The target was a PqqD family protein from Mesorhizobium: MYYKIREPVLYTGLEKQSVLLNLDSGGYFSANSVGDSILSILMKRPSTVEELTHEITLEYAISREIAERDIQGFVKDLVEQGLLETVDGRDGS

The starting binder was a nanobody, numbered sequentially along its chain: QVQLVESGGGLVQAGGSLRLSCAASGSDYTLYVMGWYRQAPGKQRELVAAIYLDGTINYADSVKGRFTLSRDNAKNTVYLQMNSLKPEDTAVYYCNVESFLIYWGQGTQVTVSS

Predicted starting complex, target first:
């Protein structure tokens, strides 16, 4: 399962956090540095939970088990909020 | 979404005590940081105390020895015990909770009279 940031979502990365604005709903969300690291990967390309977990465990001192569970919950919540969508594969478009 | 319920603020004389609480609900995933910030009129919001997932607690120098932060993991609730209160502690106190997103409470007023 690949996740990507939906087109009508504005993302702005700050040094220690990021802000997401869903232009369809008007929803506003702030992410901390770990959440921003996940979002910056998703800005570059559609990614799976496994790929996001791998990258986060390389950068932060967090167990793979905890990271995977929390990233799964994070992407699920962002899909429900209209910030992310699922795609069948990494096609770059 | 995480929702925050703050309580425990109020008016107290200098030297007195107050206990603030903040309960976080609405999410099953890990809360990595829980704590309190405060903002006095005309000042920037500043950290008071934060507890991290590993149990490490960081206190602002101005409150060390007087304030104690604790967490009840079963309730996802953080408590700030404020002892030996001073007029300088007068501020709006904001609960802060972080997963990968950052959540703020609406704030509770603490007023310390001399």
């Amino acid at each position: 399962m690949y996740y990507k940031i939906r087109e009508p979502v504005l993302y702005t990365g700050l040094e220690k956090q990021s802000v997401l604005l869903n232009l369809d709903s008007g929803g506003y969300f702030s992410a901390n540095s770990v959440g921003d690291s996940i979002l910056s990967i998703l800005m570059k390309r559609p990614s799976t939970v496994e790929e996001l977990t791998h990258e986060i465990t390389l950068e932060y001192a967090i167990s793979r088990e905890i990271a995977e569970r929390d990233i799964q919950g994070f992407v699920k919540d962002l899909v429900e909020q209209g910030l992310l969508e699922t795609v069948d594969g990494r096609d770059g478009s | 979404q995480v929702q925050l319920v703050e309580s425990g603020g109020g008016l107290v004389q200098a030297g007195g005590s107050l206990r603030l609480s903040c309960a976080a609900s609405g999410s099953d995933y890990t809360l990595y940081v829980m704590g309190w910030y405060r903002q006095a009129p005309g000042k920037q919001r500043e950290l008071v105390a934060a507890i991290y997932l590993d149990g490490t607690i960081n206190y602002a120098d101005s409150v060390k020895g007087r304030f104690t932060l604790s967490r009840d993991n079963a309730k996802n609730t953080v408590y700030l015990q404020m002892n030996s209160l001073k007029p300088e502690d007068t501020a709006v106190y904001y609960c802060n909770v972080e997963s990968f997103l950052i959540y703020w409470g609406q704030g509770t007023q603490v007023t310390v009279s001399s």

All structures and binding outcomes here were computed predictions, not measurements.

The first design was Y29S/Y32F, in CDR1. Binder Y29 had lain against the target's helical D70, G73 and D77, hydrogen-bonding to D77, while binder Y32 had touched target I62 and hydrogen-bonded to D70. Predicted binding was weaker, and the starting nanobody remained the incumbent. The variant could not be placed reliably. Both swaps removed a tyrosine hydroxyl that had reached an aspartate, a plausible cost, though their effects could not be separated.

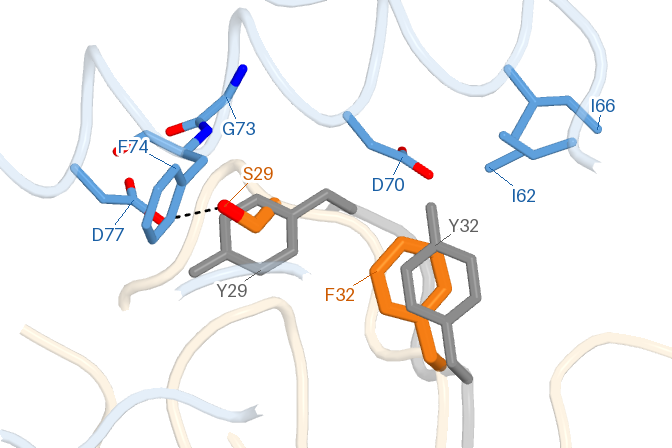
Y29S/Y32F is shown near target I62, D70, G73 and D77, with old side chains gray, new ones orange and target residues blue. Here and below, any dashes link polar atoms that lie close in one sampled model; the discussion ignores those that don't recur across predictions.

Y29D/S99G replaced the same Y29 along with S99 in CDR3, whose backbone had hydrogen-bonded to N32 in a target loop. The pair scored below the incumbent and gave no trustworthy binding geometry. An aspartate facing target D70 and D77 would probably be repelled, and glycine may also have loosened CDR3.

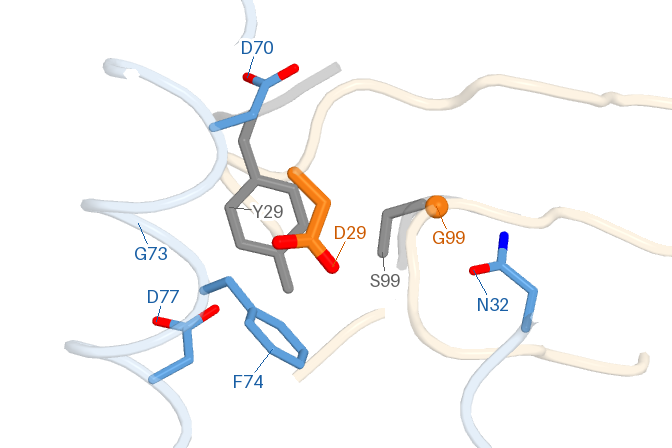
Y29D/S99G is overlaid on the earlier design's pose, beside target N32, D70 and D77.

S99L changed only that serine, the backbone partner of target N32. The calculation disfavored it. With the docking uncertain, the cause could only be inferred: leucine may have been too bulky or too greasy for a spot near target D70.

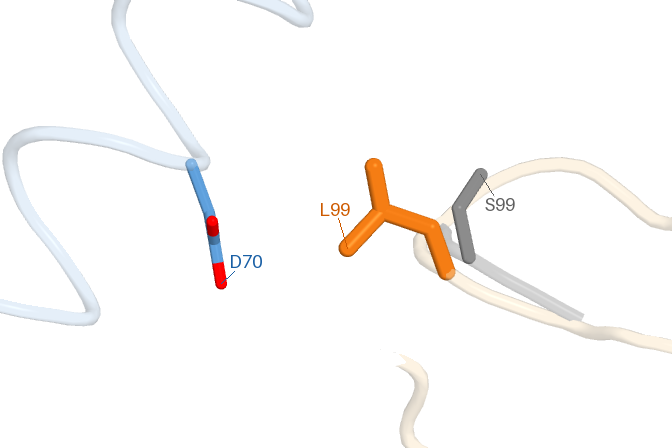
S99L is shown with target D70.

S27H altered a CDR1 residue that had made no consistent contact with the target. It was a better predicted binder and became the incumbent. The histidine found no steady partner either, but binder Q1 now rested against target D77 and binder L101 reached target L78. Meanwhile, binder Y32 lost its packing with target I62, as did binder I102 with target Q17. Any benefit was probably indirect, perhaps a shift in how the loops sat.

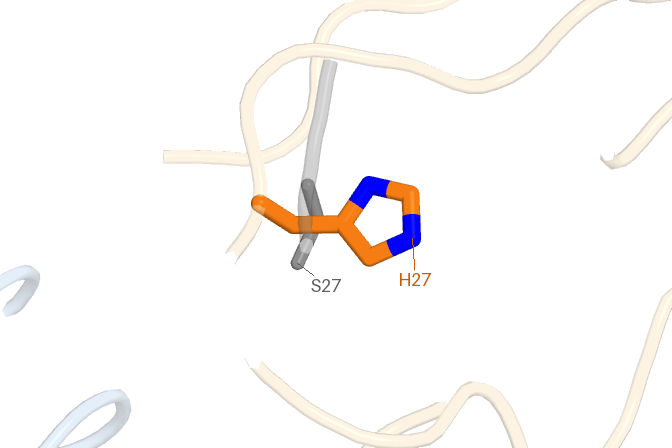
S27H is shown with no target residue close enough to draw.

Next door, D28H replaced an aspartate that had only grazed target R69. This design scored below the incumbent. The histidine hydrogen-bonded to target D77, while binder Q1 lost its packing there. The new bond apparently did not make up for that loss, or for removing a negative charge near the target arginine.

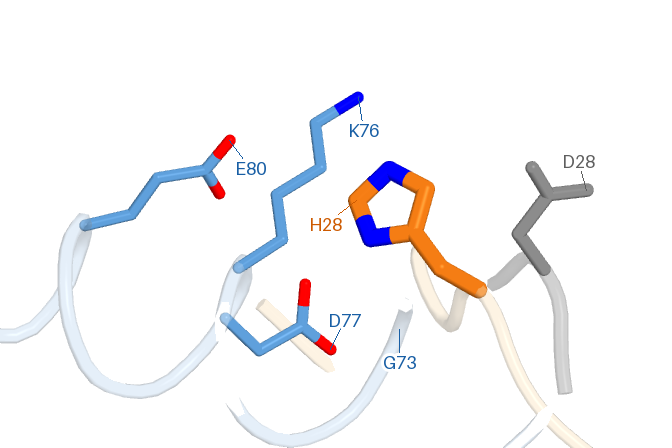
D28H is shown near target G73, K76, D77 and E80.

T30K exchanged the CDR1 threonine that had hydrogen-bonded to target D70 through both backbone and side chain. Predicted binding was far weaker, and no dependable complex emerged. Although lysine offered a complementary charge, it was probably too long to reproduce threonine's close fit against the aspartate.

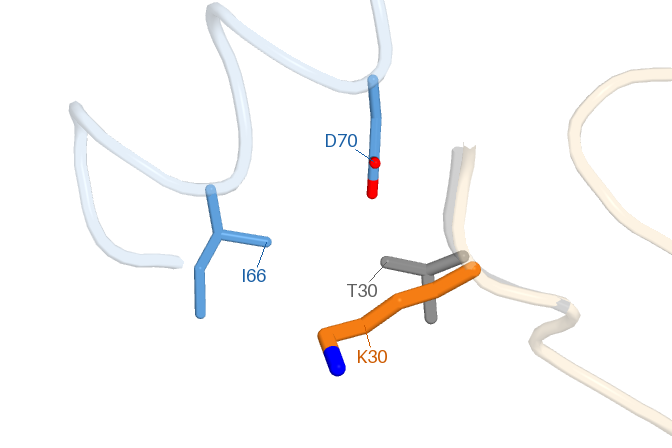
T30K is shown beside target I66 and D70.

In CDR3, I102P replaced a residue that had packed against target S30, A31 and N32 and joined the target strand through a backbone-to-backbone hydrogen bond with S30. The calculation strongly disfavored it and left its placement unresolved. Proline has no amide hydrogen and restricts the backbone, so it likely disrupted the strand pairing as well as the packing.

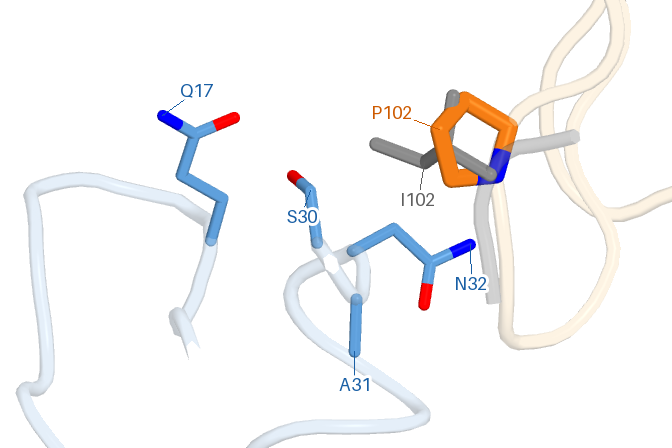
I102P is shown with target Q17, S30, A31 and N32.

F100P removed the CDR3 ring that had nestled among the target's helical V34, G35, I38, D70, I71 and F74, at a position whose backbone bonded to that of target N32. The result was a poorer predicted binder. Proline preserved the backbone bond but packed only against target F74. Binder E98 also lost its hydrogen bond to target N32, and binder Q1 its packing on target D77. The small ring presumably left a largely hydrophobic pocket underfilled.

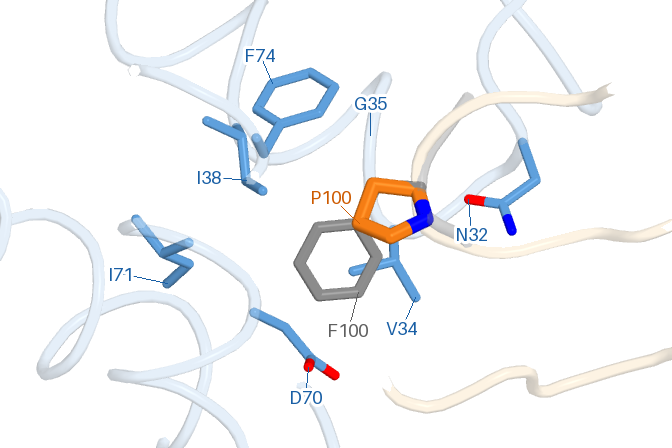
F100P is shown among target N32, V34, I38, I71 and F74.

L101V shortened the adjacent leucine, which had touched target A31, F74 and L78. It scored far below the incumbent. Valine kept target F74 and picked up F29, but no longer packed with A31 or L78. Lost reach was one possible cause; another was that valine, branching right beside the backbone, sat awkwardly between binder residues bonded to the target's main chain.

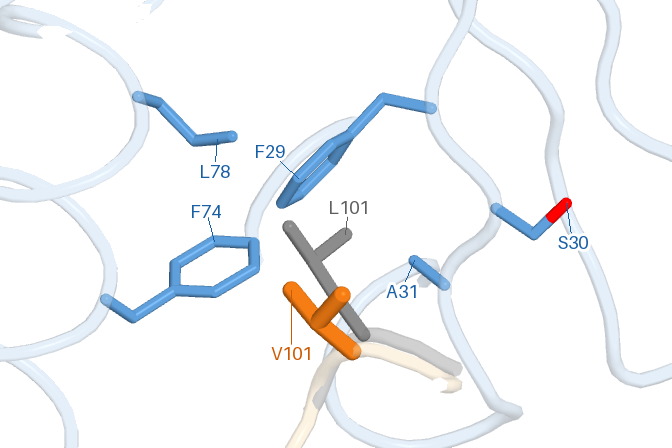
L101V is shown near target F29, A31, F74 and L78.

F100N/I102L changed both the phenylalanine in the target's helical pocket and the isoleucine lying along target S30 to N32. Predicted binding was much weaker, with no reliable pose to inspect. A polar asparagine seemed ill suited to the pocket, although leucine's different shape could also have contributed.

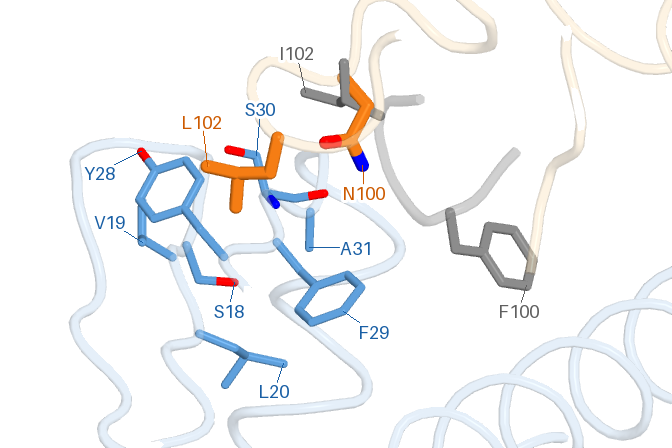
F100N/I102L is overlaid on the earlier design's pose, with target residues including Y28, F29, S30 and A31.

T30S/E98Q combined a swap at the CDR1 threonine bonded to target D70 with one at the CDR3 glutamate bonded to target N32. It was a far poorer predicted binder. Yet those hydrogen bonds survived, the serine also bonded to target R69, and binder Y32 regained target I62. Packing was lost between binder Q1 and target D77, and between binder L101 and target L78. These mixed changes did not explain so large a drop.

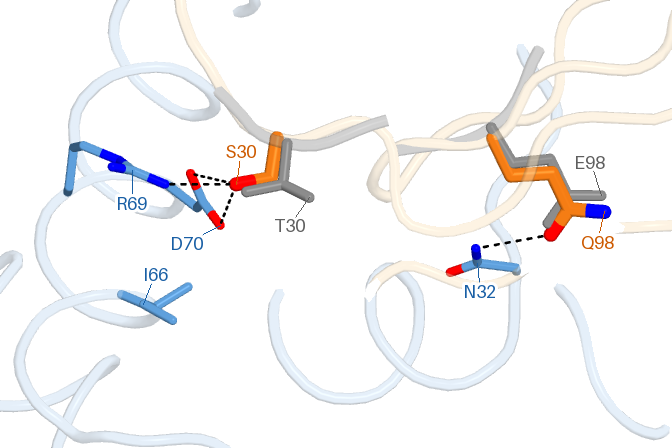
T30S/E98Q is shown with target N32, I66, R69 and D70.

Y29R/G55R replaced the tyrosine lying across target D70, G73 and D77, together with a CDR2 glycine that had no regular target contact. The calculation favored the pair, and both joined S27H in the incumbent. Binder R29 still packed against target D70 and G73, hydrogen-bonded to the G73 backbone and formed a salt bridge with D77. Binder L101 and Y103 gained contact with target F29, and binder F100 traded target G35 for I62. Arginine's long, positive side chain plausibly suited this acidic helix face. Binder R55 made no steady contact, but its contribution could not be excluded.

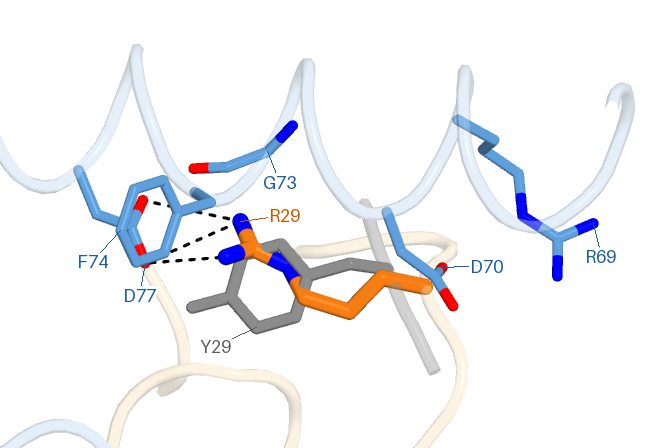
Y29R is shown against target R69, D70, G73, F74 and D77.

D28E lengthened the CDR1 aspartate that brushed target R69, preserving its charge. Predicted binding was weaker than the incumbent's. Glutamate touched that arginine just as lightly, and binder Y103 lost its packing with target F29. The local contacts offered little explanation, but since histidine had also fared worse, aspartate may have helped shape the loop.

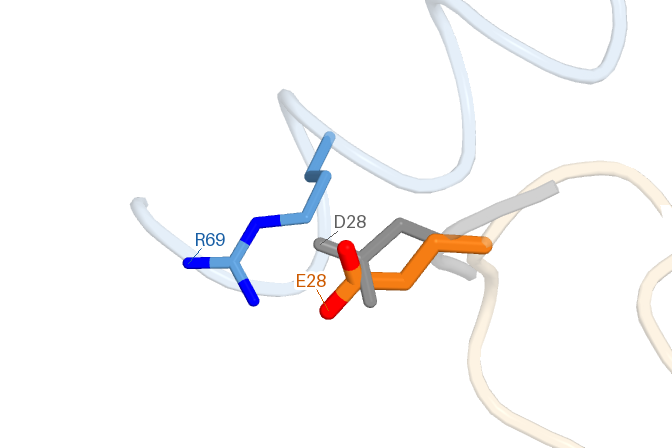
D28E is shown beside target R69.

I102T put a threonine where isoleucine had paired with the backbone of target S30 and covered S30, A31 and N32. The design scored far below the incumbent and could not be docked with confidence. Unlike proline, threonine kept the amide hydrogen, which suggested that isoleucine's hydrophobic bulk mattered in its own right.

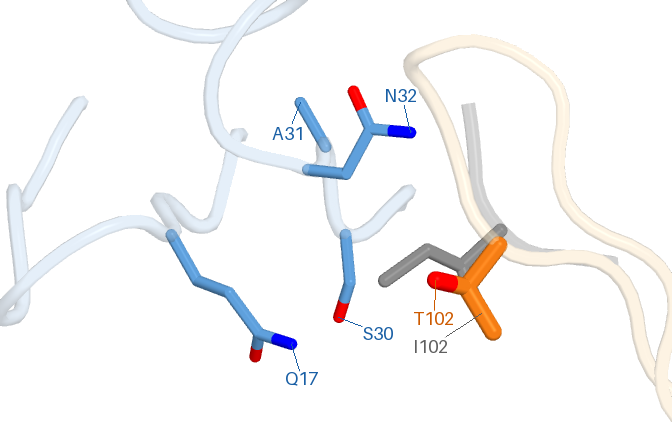
I102T is overlaid on the earlier design's pose, near target Q17, S30, A31 and N32.

L101G removed the CDR3 side chain that by then contacted target F29, A31, F74 and L78. Predicted binding was stronger, and the swap was carried forward. Glycine only skimmed target F29, S30, A31 and F74, so added packing did not explain the gain. Nor could lost reach alone easily account for the valine result, although that came in an earlier background. Glycine may have relieved crowding or let the backbone settle in a way that valine hindered.

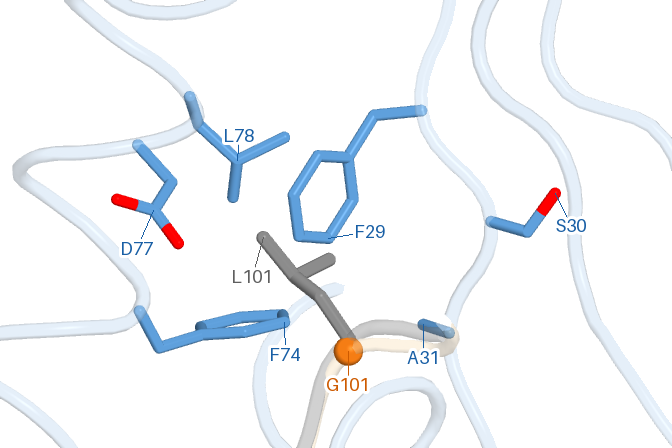
L101G is shown with target F29, S30, A31, F74 and L78.

Y32W/S99N enlarged the tyrosine that now packed against and hydrogen-bonded to target D70, and the serine whose backbone bonded to target N32. The calculation heavily disfavored this design. Tryptophan touched target I62 instead of D70, while asparagine bonded to and packed against target D70, giving up the link to N32. Binder F100 lost target I62, and binder Q1 exchanged a backbone bond to target E80 for packing on D77. The larger residues probably disturbed the polar network around target D70, though neither could be blamed alone.

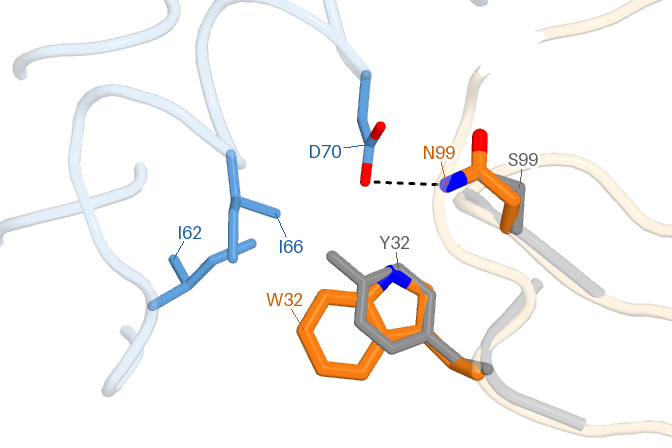
Y32W/S99N is shown near target I62, I66 and D70.

The best design overall carried S27H/Y29R/G55R/L101G and was a far better predicted binder than the start, with a confidently modelled interface: QVQLVESGGGLVQAGGSLRLSCAASGHDRTLYVMGWYRQAPGKQRELVAAIYLDRTINYADSVKGRFTLSRDNAKNTVYLQMNSLKPEDTAVYYCNVESFGIYWGQGTQVTVSS

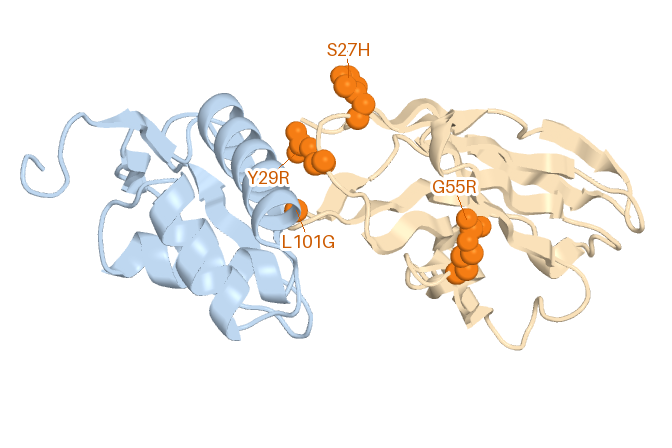
The whole final complex is shown with the target pale blue, the binder pale orange and side chains that differ from the start as orange spheres.

The predictions favored a binder whose CDR3 paired with the backbone of target S30 and N32, anchored by hydrophobic side chains. Binder position 100 was best served by phenylalanine, filling the pocket of target V34, I38, I62, I71 and F74, and position 102 by isoleucine along the target strand. Between them, glycine was preferred to leucine, and leucine to valine. Binder E98 and the backbone of S99 held target N32, while binder Y103 reached target F29 and D77.

On the target's acidic helix, the calculation favored hydrogen-bond donors that fitted closely: binder T30 and Y32 at target D70, and binder R29, introduced alongside R55, at target D77. The backbone of binder Q1 added bonds to target D77 and E80. At the interface edge, binder H27 and D28 were preferred despite little direct contact. The predictions argued against proline or small polar residues at binder positions 100 and 102, bulk at 99 and lysine at 30. From paired swaps only, they also cautioned against serine or aspartate at 29, replacing Y32, and assuming that conservative changes such as T30S/E98Q would be harmless.